# Building a minibinder interface on AriR

The target is the two-component-system connector protein AriR from Erwiniaceae.

Target sequence: MDNGGQKIPVEIHQLIGNVAKELIRSGRSLTLDELTRALHRLSETAKDTAVRERSREIIALLLKRMH

Starting binder sequence, a 94-residue minibinder: PLKKKLKKLLKKMKKFLKKIKKGEVSFDDLKELVDSMDDVEKEDEDDEVIDFFNDFLGEFFLVLFFGSDENRPKALTKVTKKALKKLKKFIKKA

A model of the two together, with the target as the first chain:
Amino acid sequence: MDNGGQKIPVEIHQLIGNVAKELIRSGRSLTLDELTRALHRLSETAKDTAVRERSREIIALLLKRMH
Amino acid sequence: PLKKKLKKLLKKMKKFLKKIKKGEVSFDDLKELVDSMDDVEKEDEDDEVIDFFNDFLGEFFLVLFFGSDENRPKALTKVTKKALKKLKKFIKKA
């Protein structure tokens, strides 16, 4: 069990970065709520299965770390 | 034109780093960086550059949202310095 040594894959950083970039472009507040909502949309609507799976992993990561 | 836009991004990222050290990063600073990244992306269809920008932003925001108040400035500084080193390598290639 890796409680504090978990290394985040570069693909996860890249998806978070892309979503954050789109939020900045749209002028939306850059908050965890907005990031989570955007990732939730990707988890349901993205054509690429890998993007849907990564979005779900990131949502789980964010929810775990909110506390 | 690519090399020139990468150098412009480098200048903005250095300015951004100074603001991180002061604790003064704003949404306008982020938007300036993203606009400069967009200019680079329009000139270069290389996925490696796009992947680099997204990697930096993703790592930056994870530290921003989940870093401790005490460690956040140092961690953000480290992330941004690493990105500056990579950007200099892209400029050499261009």

The structures and binding outcomes described here are all computed predictions; none has been measured in the laboratory.

## Across binder helices 2 and 3

The first design combined Val34→Tyr, Gly58→Thr and Phe65→Met. Binder Val34, on helix 2, packed against target Lys21 and Ile24. On helix 3, Gly58 lay loosely against target His13, Ile16 and Gly17, while Phe65 covered target Leu30, Thr31 and Leu32. The design scored far below the parent sequence in the predictions, so the parent was kept. The model gave no reliable placement for the mutated complex, so there are no new contacts to read. Added bulk at positions 34 and 58 may have been hard to fit, but the three mutations cannot be separated.

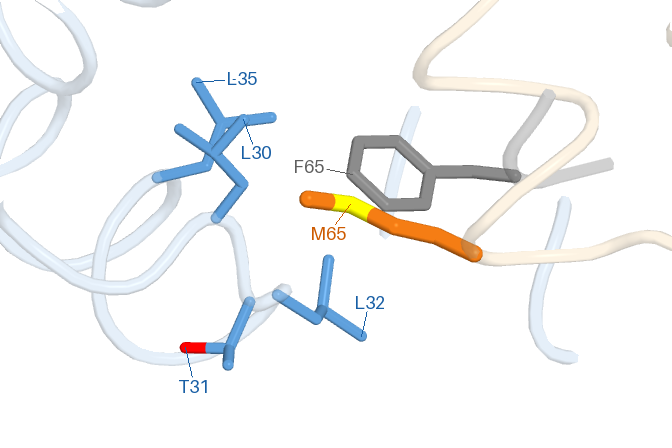
Phe65→Met on the binder, with the old side chain in gray, the new one in orange and target residues Leu30, Thr31, Leu32 and Leu35 in blue. Dashes in these pictures mark polar contacts in a single prediction; the text goes by what most predictions agree on, which may be fewer bonds.

The next design carried Glu41→Gln, Gly58→Ala and Phe66→Glu. Binder Glu41, on helix 2, formed salt bridges with target Lys21 and Arg25. Gly58 made its loose contacts as before, and Phe66, on helix 3, packed on target Leu32, Leu62 and Arg65. The combination is expected to reduce affinity, and the parent sequence stayed in place. Again the modelled pose was too uncertain to assign contacts. One plausible weakness is the loss of charge at position 41, which faced two basic target residues, though this design does not isolate it.

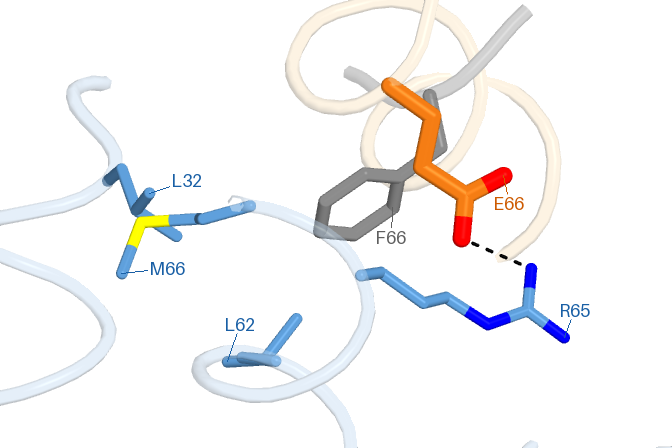
Phe66→Glu on the binder, beside target residues Leu32, Leu62, Arg65 and Met66.

## Helix 3 beside target His13

Leu30→Ala and Glu59→Met were tried together. Binder Leu30, on helix 2, only grazed target Ile24 and Leu30; binder Glu59, on helix 3, packed on target His13. The predicted effect was neutral, and the parent sequence was not replaced. Ala30 still touched target Ile24 lightly, Met59 still packed on His13, and binder Phe65 picked up target Leu35. Such small shifts in contact fit a flat result.

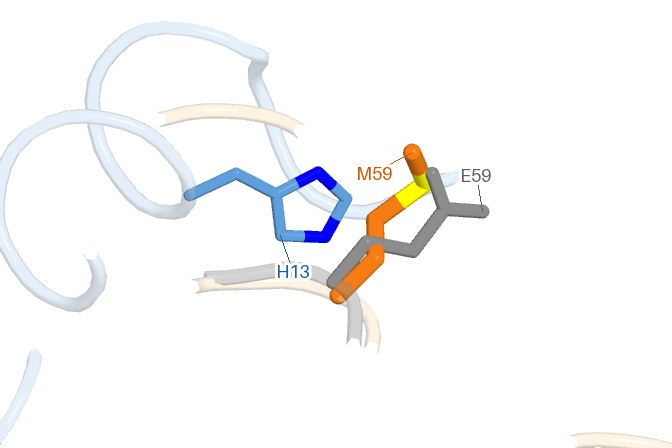
Glu59→Met on the binder, next to target His13.

Asp55→Asn was then made alone. Binder Asp55, on helix 3, packed on target Val10 and hydrogen-bonded to target His13. The design scored level with the parent sequence, which was retained. Asn55 kept the hydrogen bond but lost the packing on Val10, while binder Phe65 gained contact with target Leu35. Both side chains are polar and similar in size, which may be why the swap mattered so little.

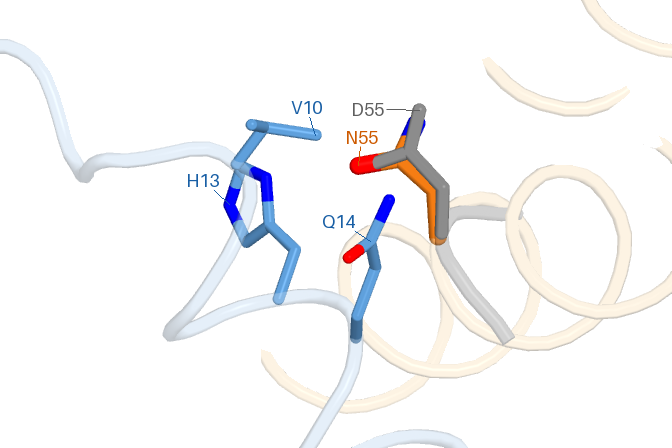
Asp55→Asn on the binder, near target residues Val10, His13 and Gln14.

Position 59 came up again, this time as the single mutation Glu59→Gln, with the old residue still packed on target His13. It is expected to enhance affinity, and Gln59 became part of the parent sequence. Gln59 packed on His13 just as Glu59 had, and binder Phe65 lost its contact with target Leu30, so the contacts do not explain the gain. A neutral side chain that remains polar may simply suit this spot better than a charged one.

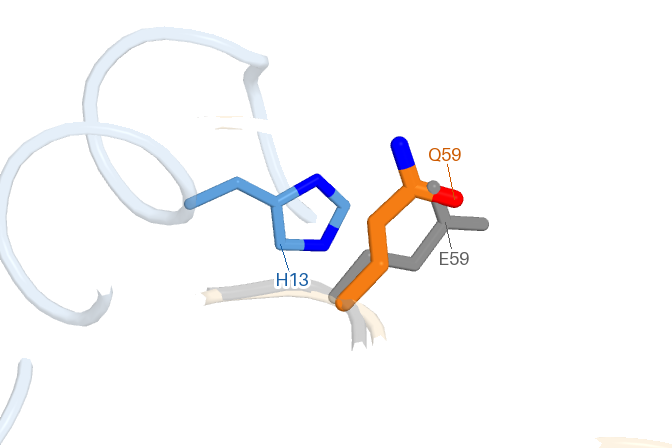
Glu59→Gln on the binder, next to target His13.

## Along helix 3, from target Gln14 to Leu62

Three helix 3 mutations followed: Asn54→Ser, Leu57→Phe and Phe61→Trp. Binder Asn54 packed on target Gln14, Gly17 and Asn18 and hydrogen-bonded to target Lys21. Leu57 packed on target Gly17 and Lys21, and Phe61 on target Ala20, Ile24 and Leu30. The modelled interaction became much weaker, and the parent sequence was unchanged. Ser54 kept Gln14 and gained a hydrogen bond to Asn18 but lost the one to Lys21. Phe57 held its predecessor's contacts, and Trp61 let go of Ile24. Serine may be too short to do all that asparagine did, although the other two mutations could also have contributed.

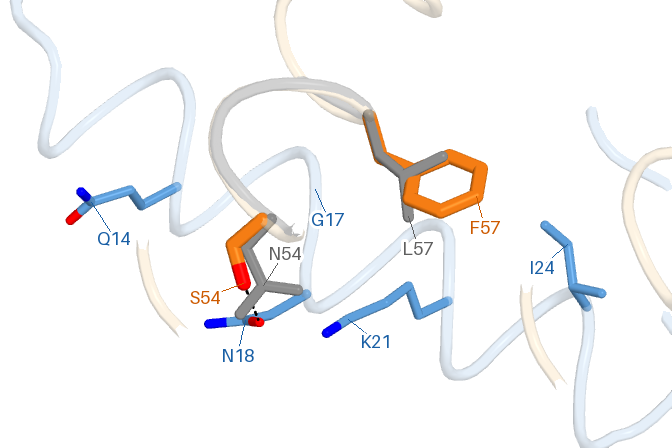
Asn54→Ser and Leu57→Phe on the binder, facing target residues Gln14, Gly17, Asn18, Lys21 and Ile24.

Asn54→Tyr was paired with Phe66→Leu. The old residues were those already described: binder Asn54 against target Gln14, Gly17, Asn18 and Lys21, and binder Phe66 against target Leu32, Leu62 and Arg65. The design scored below the parent sequence in the predictions and was set aside. Tyr54 retained a hydrogen bond to Lys21 but no longer packed on Gly17, and Leu66 lost Leu32. On helix 2, binder Asp38 gained a salt bridge with target Lys21 while Glu41 lost its pairing with target Arg25. The smaller side chain at 66 may cover less of the target's hydrophobic surface, but tyrosine at 54 is just as much in question.

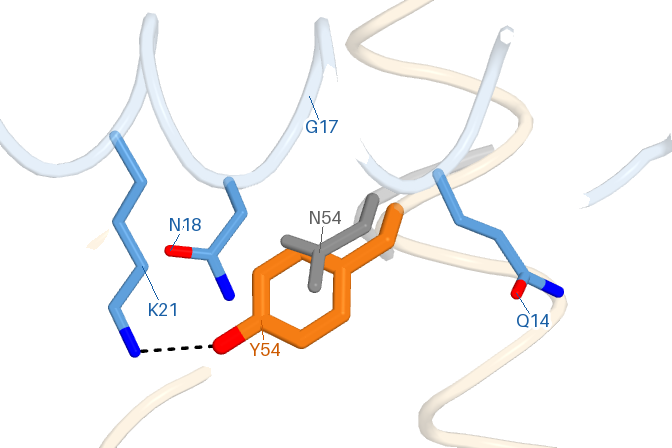
Asn54→Tyr on the binder, facing target residues Gln14, Gly17, Asn18 and Lys21.

## The hydrophobic centre and its edge

Val34→Leu and Phe61→Ile exchanged hydrophobic residues on the two helices. Binder Val34 packed on target Lys21 and Ile24; binder Phe61 packed on target Ala20, Ile24 and Leu30. No meaningful change in affinity is expected, and the parent sequence carried on. Leu34 kept only Ile24 and Ile61 only Leu30. Binder Phe27 also lost Ile24, while binder Phe65 regained Leu30. Keeping both positions hydrophobic may have limited the cost of those losses.

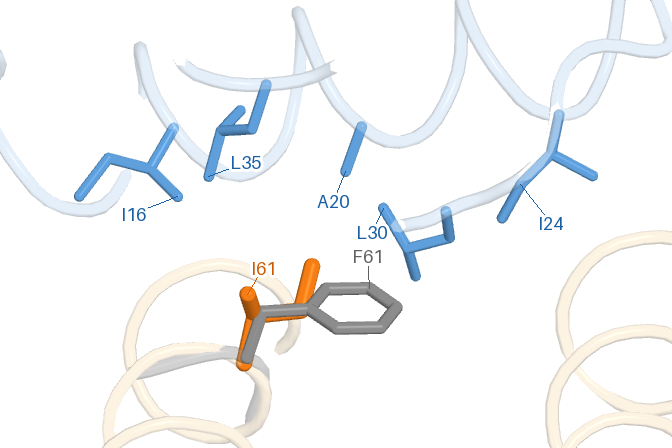
Phe61→Ile on the binder, among target residues Ile16, Ala20, Ile24, Leu30 and Leu35.

Asp55→Glu came with Leu64→His, both on helix 3. Binder Asp55 packed on target Val10 and hydrogen-bonded to target His13, whereas Leu64 had no steady contact with the target. The predicted effect was positive, and both mutations entered the parent sequence. Glu55 kept Val10 but lost the hydrogen bond, and His64 still made no steady contact. Elsewhere, binder Phe27 gained target Gly27, Val34 gained Arg25 and Phe53 gained Lys21, while Phe61 lost Ile24. Glutamate preserves the negative charge at 55, but the contacts do not show which mutation helped.

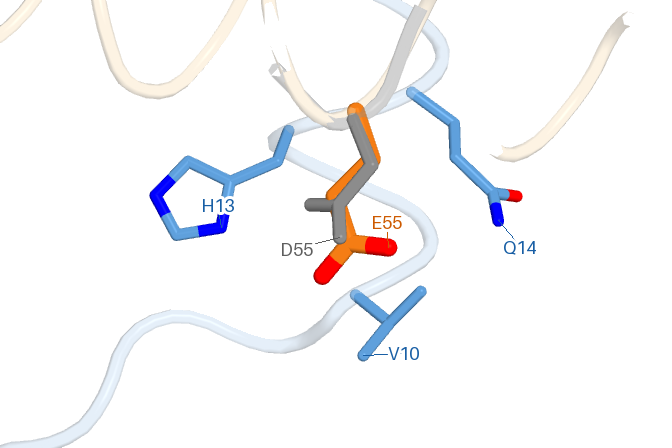
Asp55→Glu on the binder, near target residues Val10, His13 and Gln14.

## The later turns of helix 3

Phe65→Leu was tested alone. Binder Phe65 now packed on target Thr31, Leu32 and Leu35. The design scored about level with the parent sequence, and phenylalanine stayed for the time being. Leu65 kept Thr31 and Leu32 but gave up Leu35, and binder Val34 lost target Arg25. Leucine is smaller but still hydrophobic, which may be enough at this position.

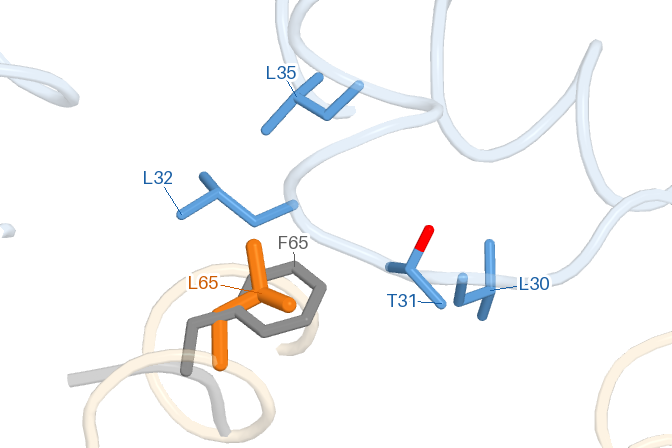
Phe65→Leu on the binder, beside target residues Leu30, Thr31, Leu32 and Leu35.

Gln59→Arg, Leu62→Val and Phe66→Tyr were combined next. Binder Gln59 packed on target His13, Leu62 on target Ile16, and Phe66 on target Leu32, Leu62 and Arg65. Together they are expected to reduce affinity, and the parent sequence held. Arg59 added a hydrogen bond to His13. Val62 moved from Ile16 to target Ile8 and His13, and the Tyr66 side chain hydrogen-bonded to the backbone of target Leu62 but lost Leu32. The added polarity at 66 may suit this largely hydrophobic patch poorly, though no single mutation can be blamed.

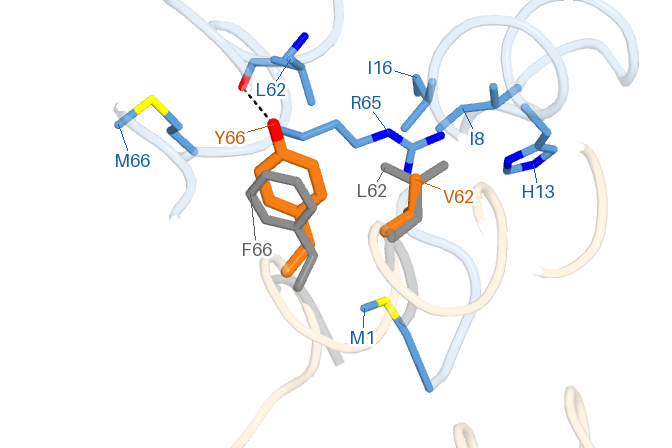
Phe66→Tyr and Leu62→Val on the binder, around target residues Met1, Ile8, His13, Ile16, Leu62, Arg65 and Met66.

## Around target Lys21

Asn54→Phe was a single mutation. Binder Asn54 still packed on target Gln14, Gly17 and Asn18 and hydrogen-bonded to target Lys21. The design scored far below the parent sequence in the predictions, so asparagine remained. Phe54 packed on Gln14, Asn18 and Lys21 but lost Gly17 and the hydrogen bond. Binder Asp38 gained a salt bridge with Lys21, Glu41 lost the one with target Arg25, and Phe53 lost Lys21. A large side chain unable to hydrogen-bond is a likely mismatch for this polar site.

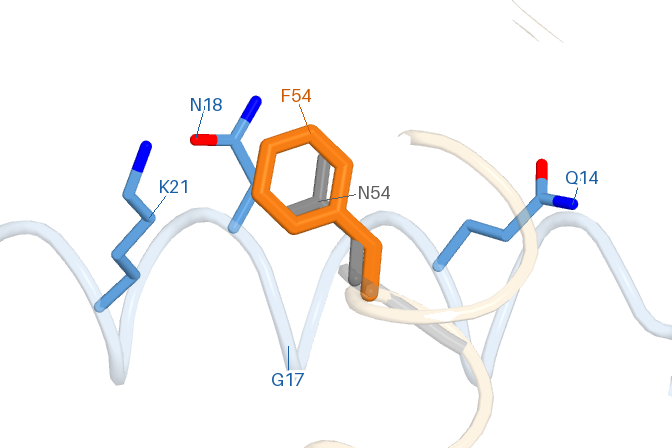
Asn54→Phe on the binder, facing target residues Gln14, Gly17, Asn18 and Lys21.

Val34→Ile, Glu41→Met and Phe53→Tyr came as a set. Binder Val34 packed on target Lys21, Ile24 and Arg25, Glu41 formed salt bridges with Lys21 and Arg25, and Phe53, on helix 3, packed on Lys21. The modelled interaction became far weaker, and the parent sequence was kept. With no dependable pose, the new contacts are unknown. Methionine cannot replace the charge of Glu41, which may be part of the problem.

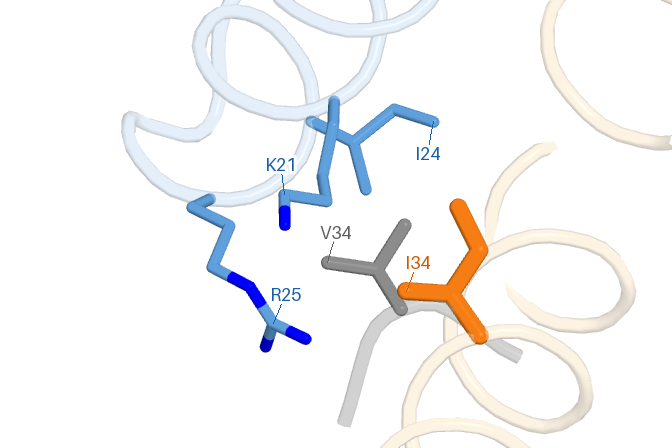
Val34→Ile on the binder, near target residues Lys21, Ile24 and Arg25.

## Helix 3 and the loop that follows

Leu57→Met, Phe65→Leu and Gly67→Ala were made together. Binder Leu57 packed on target Gly17 and Lys21, and Phe65 on target Thr31, Leu32 and Leu35; Gly67, in the loop, had no steady target contact. The combination is expected to enhance affinity, and all three mutations joined the parent sequence. Met57 added target Ala20, Leu65 kept Thr31 and Leu32, and Ala67 remained without steady contact. Binder Leu30 gained target Ile24, and Phe61 gained Ile16 and Leu23. In exchange, Val34 and Glu41 lost Arg25, and Phe53 lost Lys21. Since Phe65→Leu had been neutral alone, the benefit may lie with the other mutations or with the combination.

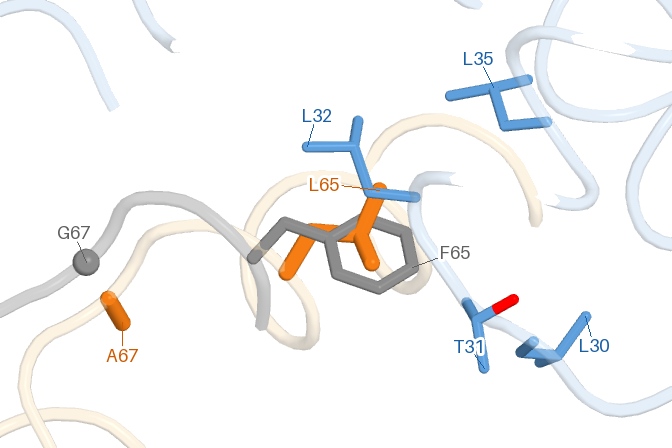
Phe65→Leu and Gly67→Ala on the binder, with target residues Leu30, Thr31, Leu32 and Leu35.

## Both helices together

Phe27→Tyr, Gln59→Met and Val63→Ile formed the next design. Binder Phe27, on helix 2, packed on target Ile24 and Gly27, Gln59 packed on target His13, and Val63, on helix 3, had no steady target contact. The predicted effect was negligible, and the parent sequence stood. The Tyr27 side chain hydrogen-bonded to the backbone of target Leu23, Ile24 and Arg28, and also packed on Arg28. Met59 stayed on His13, and Ile63 still made no steady contact. Binder Leu30 lost Ile24 and Met57 lost Ala20, which may have offset the new hydrogen bonds.

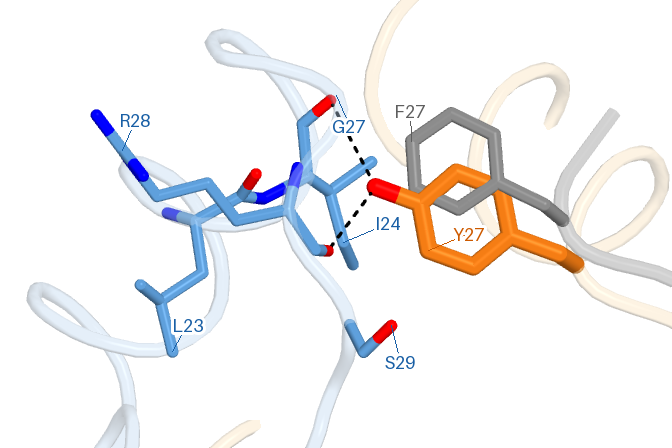
Phe27→Tyr on the binder, beside target residues Leu23, Ile24, Gly27, Arg28 and Ser29.

Val34→Ala, Asp38→Lys and Phe61→Leu followed. Binder Val34 packed on target Lys21 and Ile24, Asp38 formed a salt bridge with target Arg25, and Phe61 packed on target Ile16, Ala20, Leu23, Leu30 and Leu35. The design scored below the parent sequence in the predictions and was not adopted. Ala34 lost its side-chain packing, leaving a hydrogen bond from its backbone to Arg25. Lys38 sat near Arg25 with a like charge, and Leu61 made only light contact with Ile16, Ala20 and Leu35. Binder Glu41 regained its salt bridge with Arg25, evidently without making up the difference. Charge repulsion at 38 is a likely contributor, alongside the thinner packing.

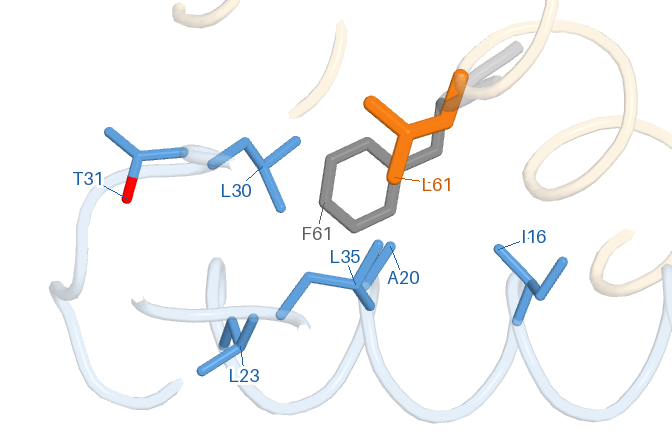
Phe61→Leu on the binder, among target residues Ile16, Ala20, Leu23, Leu30, Thr31 and Leu35.

Glu55→Arg was joined by Leu65→Gly. Binder Glu55 lay lightly against target Val10, His13 and Gln14, while Leu65 packed on target Thr31 and Leu32. Affinity is expected to fall sharply, and the parent sequence was left as it was. Arg55 lost Gln14, and Gly65 kept only a faint contact with Leu32. Binder Phe66 gained target Leu32 and Met66, but Met57 lost Ala20. Removing the side chain at 65 probably gave up useful hydrophobic contact, while the charge reversal at 55 may also have hurt.

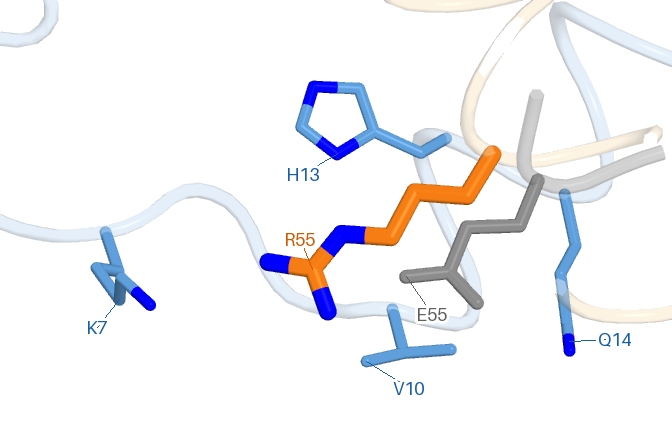
Glu55→Arg on the binder, near target residues Lys7, Val10, His13 and Gln14.

## The assembled interface

The best design was therefore the parent sequence that came through these last comparisons. It carries Asp55→Glu, Leu57→Met, Glu59→Gln, Leu64→His, Phe65→Leu and Gly67→Ala, and scores far above the starting sequence in the predictions. In its modelled complex, the His64 side chain also packs on target Leu30 and hydrogen-bonds to its backbone.

Best binder sequence: PLKKKLKKLLKKMKKFLKKIKKGEVSFDDLKELVDSMDDVEKEDEDDEVIDFFNEFMGQFFLVHLFASDENRPKALTKVTKKALKKLKKFIKKA

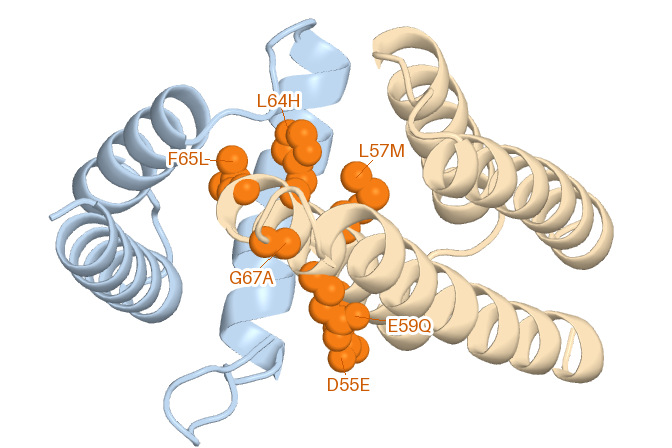
The whole complex, with the target in pale blue, the binder in pale orange and the side chains that differ from the start shown as orange spheres.

## What this target wants from a binder

The predictions favor a hydrophobic core flanked by well-placed polar and acidic residues. At the core, binder Phe61 reaches target Ile16, Ala20, Leu23, Leu30 and Leu35. Isoleucine there was neutral in a pair, while tryptophan and leucine appeared only in weaker combinations. Position 65 accepts phenylalanine or leucine; designs with methionine or glycine there fared much worse, though never in isolation. Phenylalanine is the safest choice at 66, since glutamate, leucine and tyrosine all came in weaker combinations. Position 27 tolerates phenylalanine or tyrosine, and 57 suits leucine or methionine.

The clearest polar lesson is Asn54. Phenylalanine alone was strongly unfavorable, and the designs with serine or tyrosine also lost ground. Gln59 beside target His13 has direct support from a single mutation, whereas methionine there brought no gain in either combination tried. An acidic residue at 55 is a reasonable choice, although asparagine was neutral.

On helix 2, the predictions favor keeping Asp38 and Glu41 facing target Arg25 and Lys21, and avoiding a positive charge at 38. Every design that altered either residue weakened, but always alongside other mutations. The same caution applies to Gly58, where even alanine appeared only in a weaker design.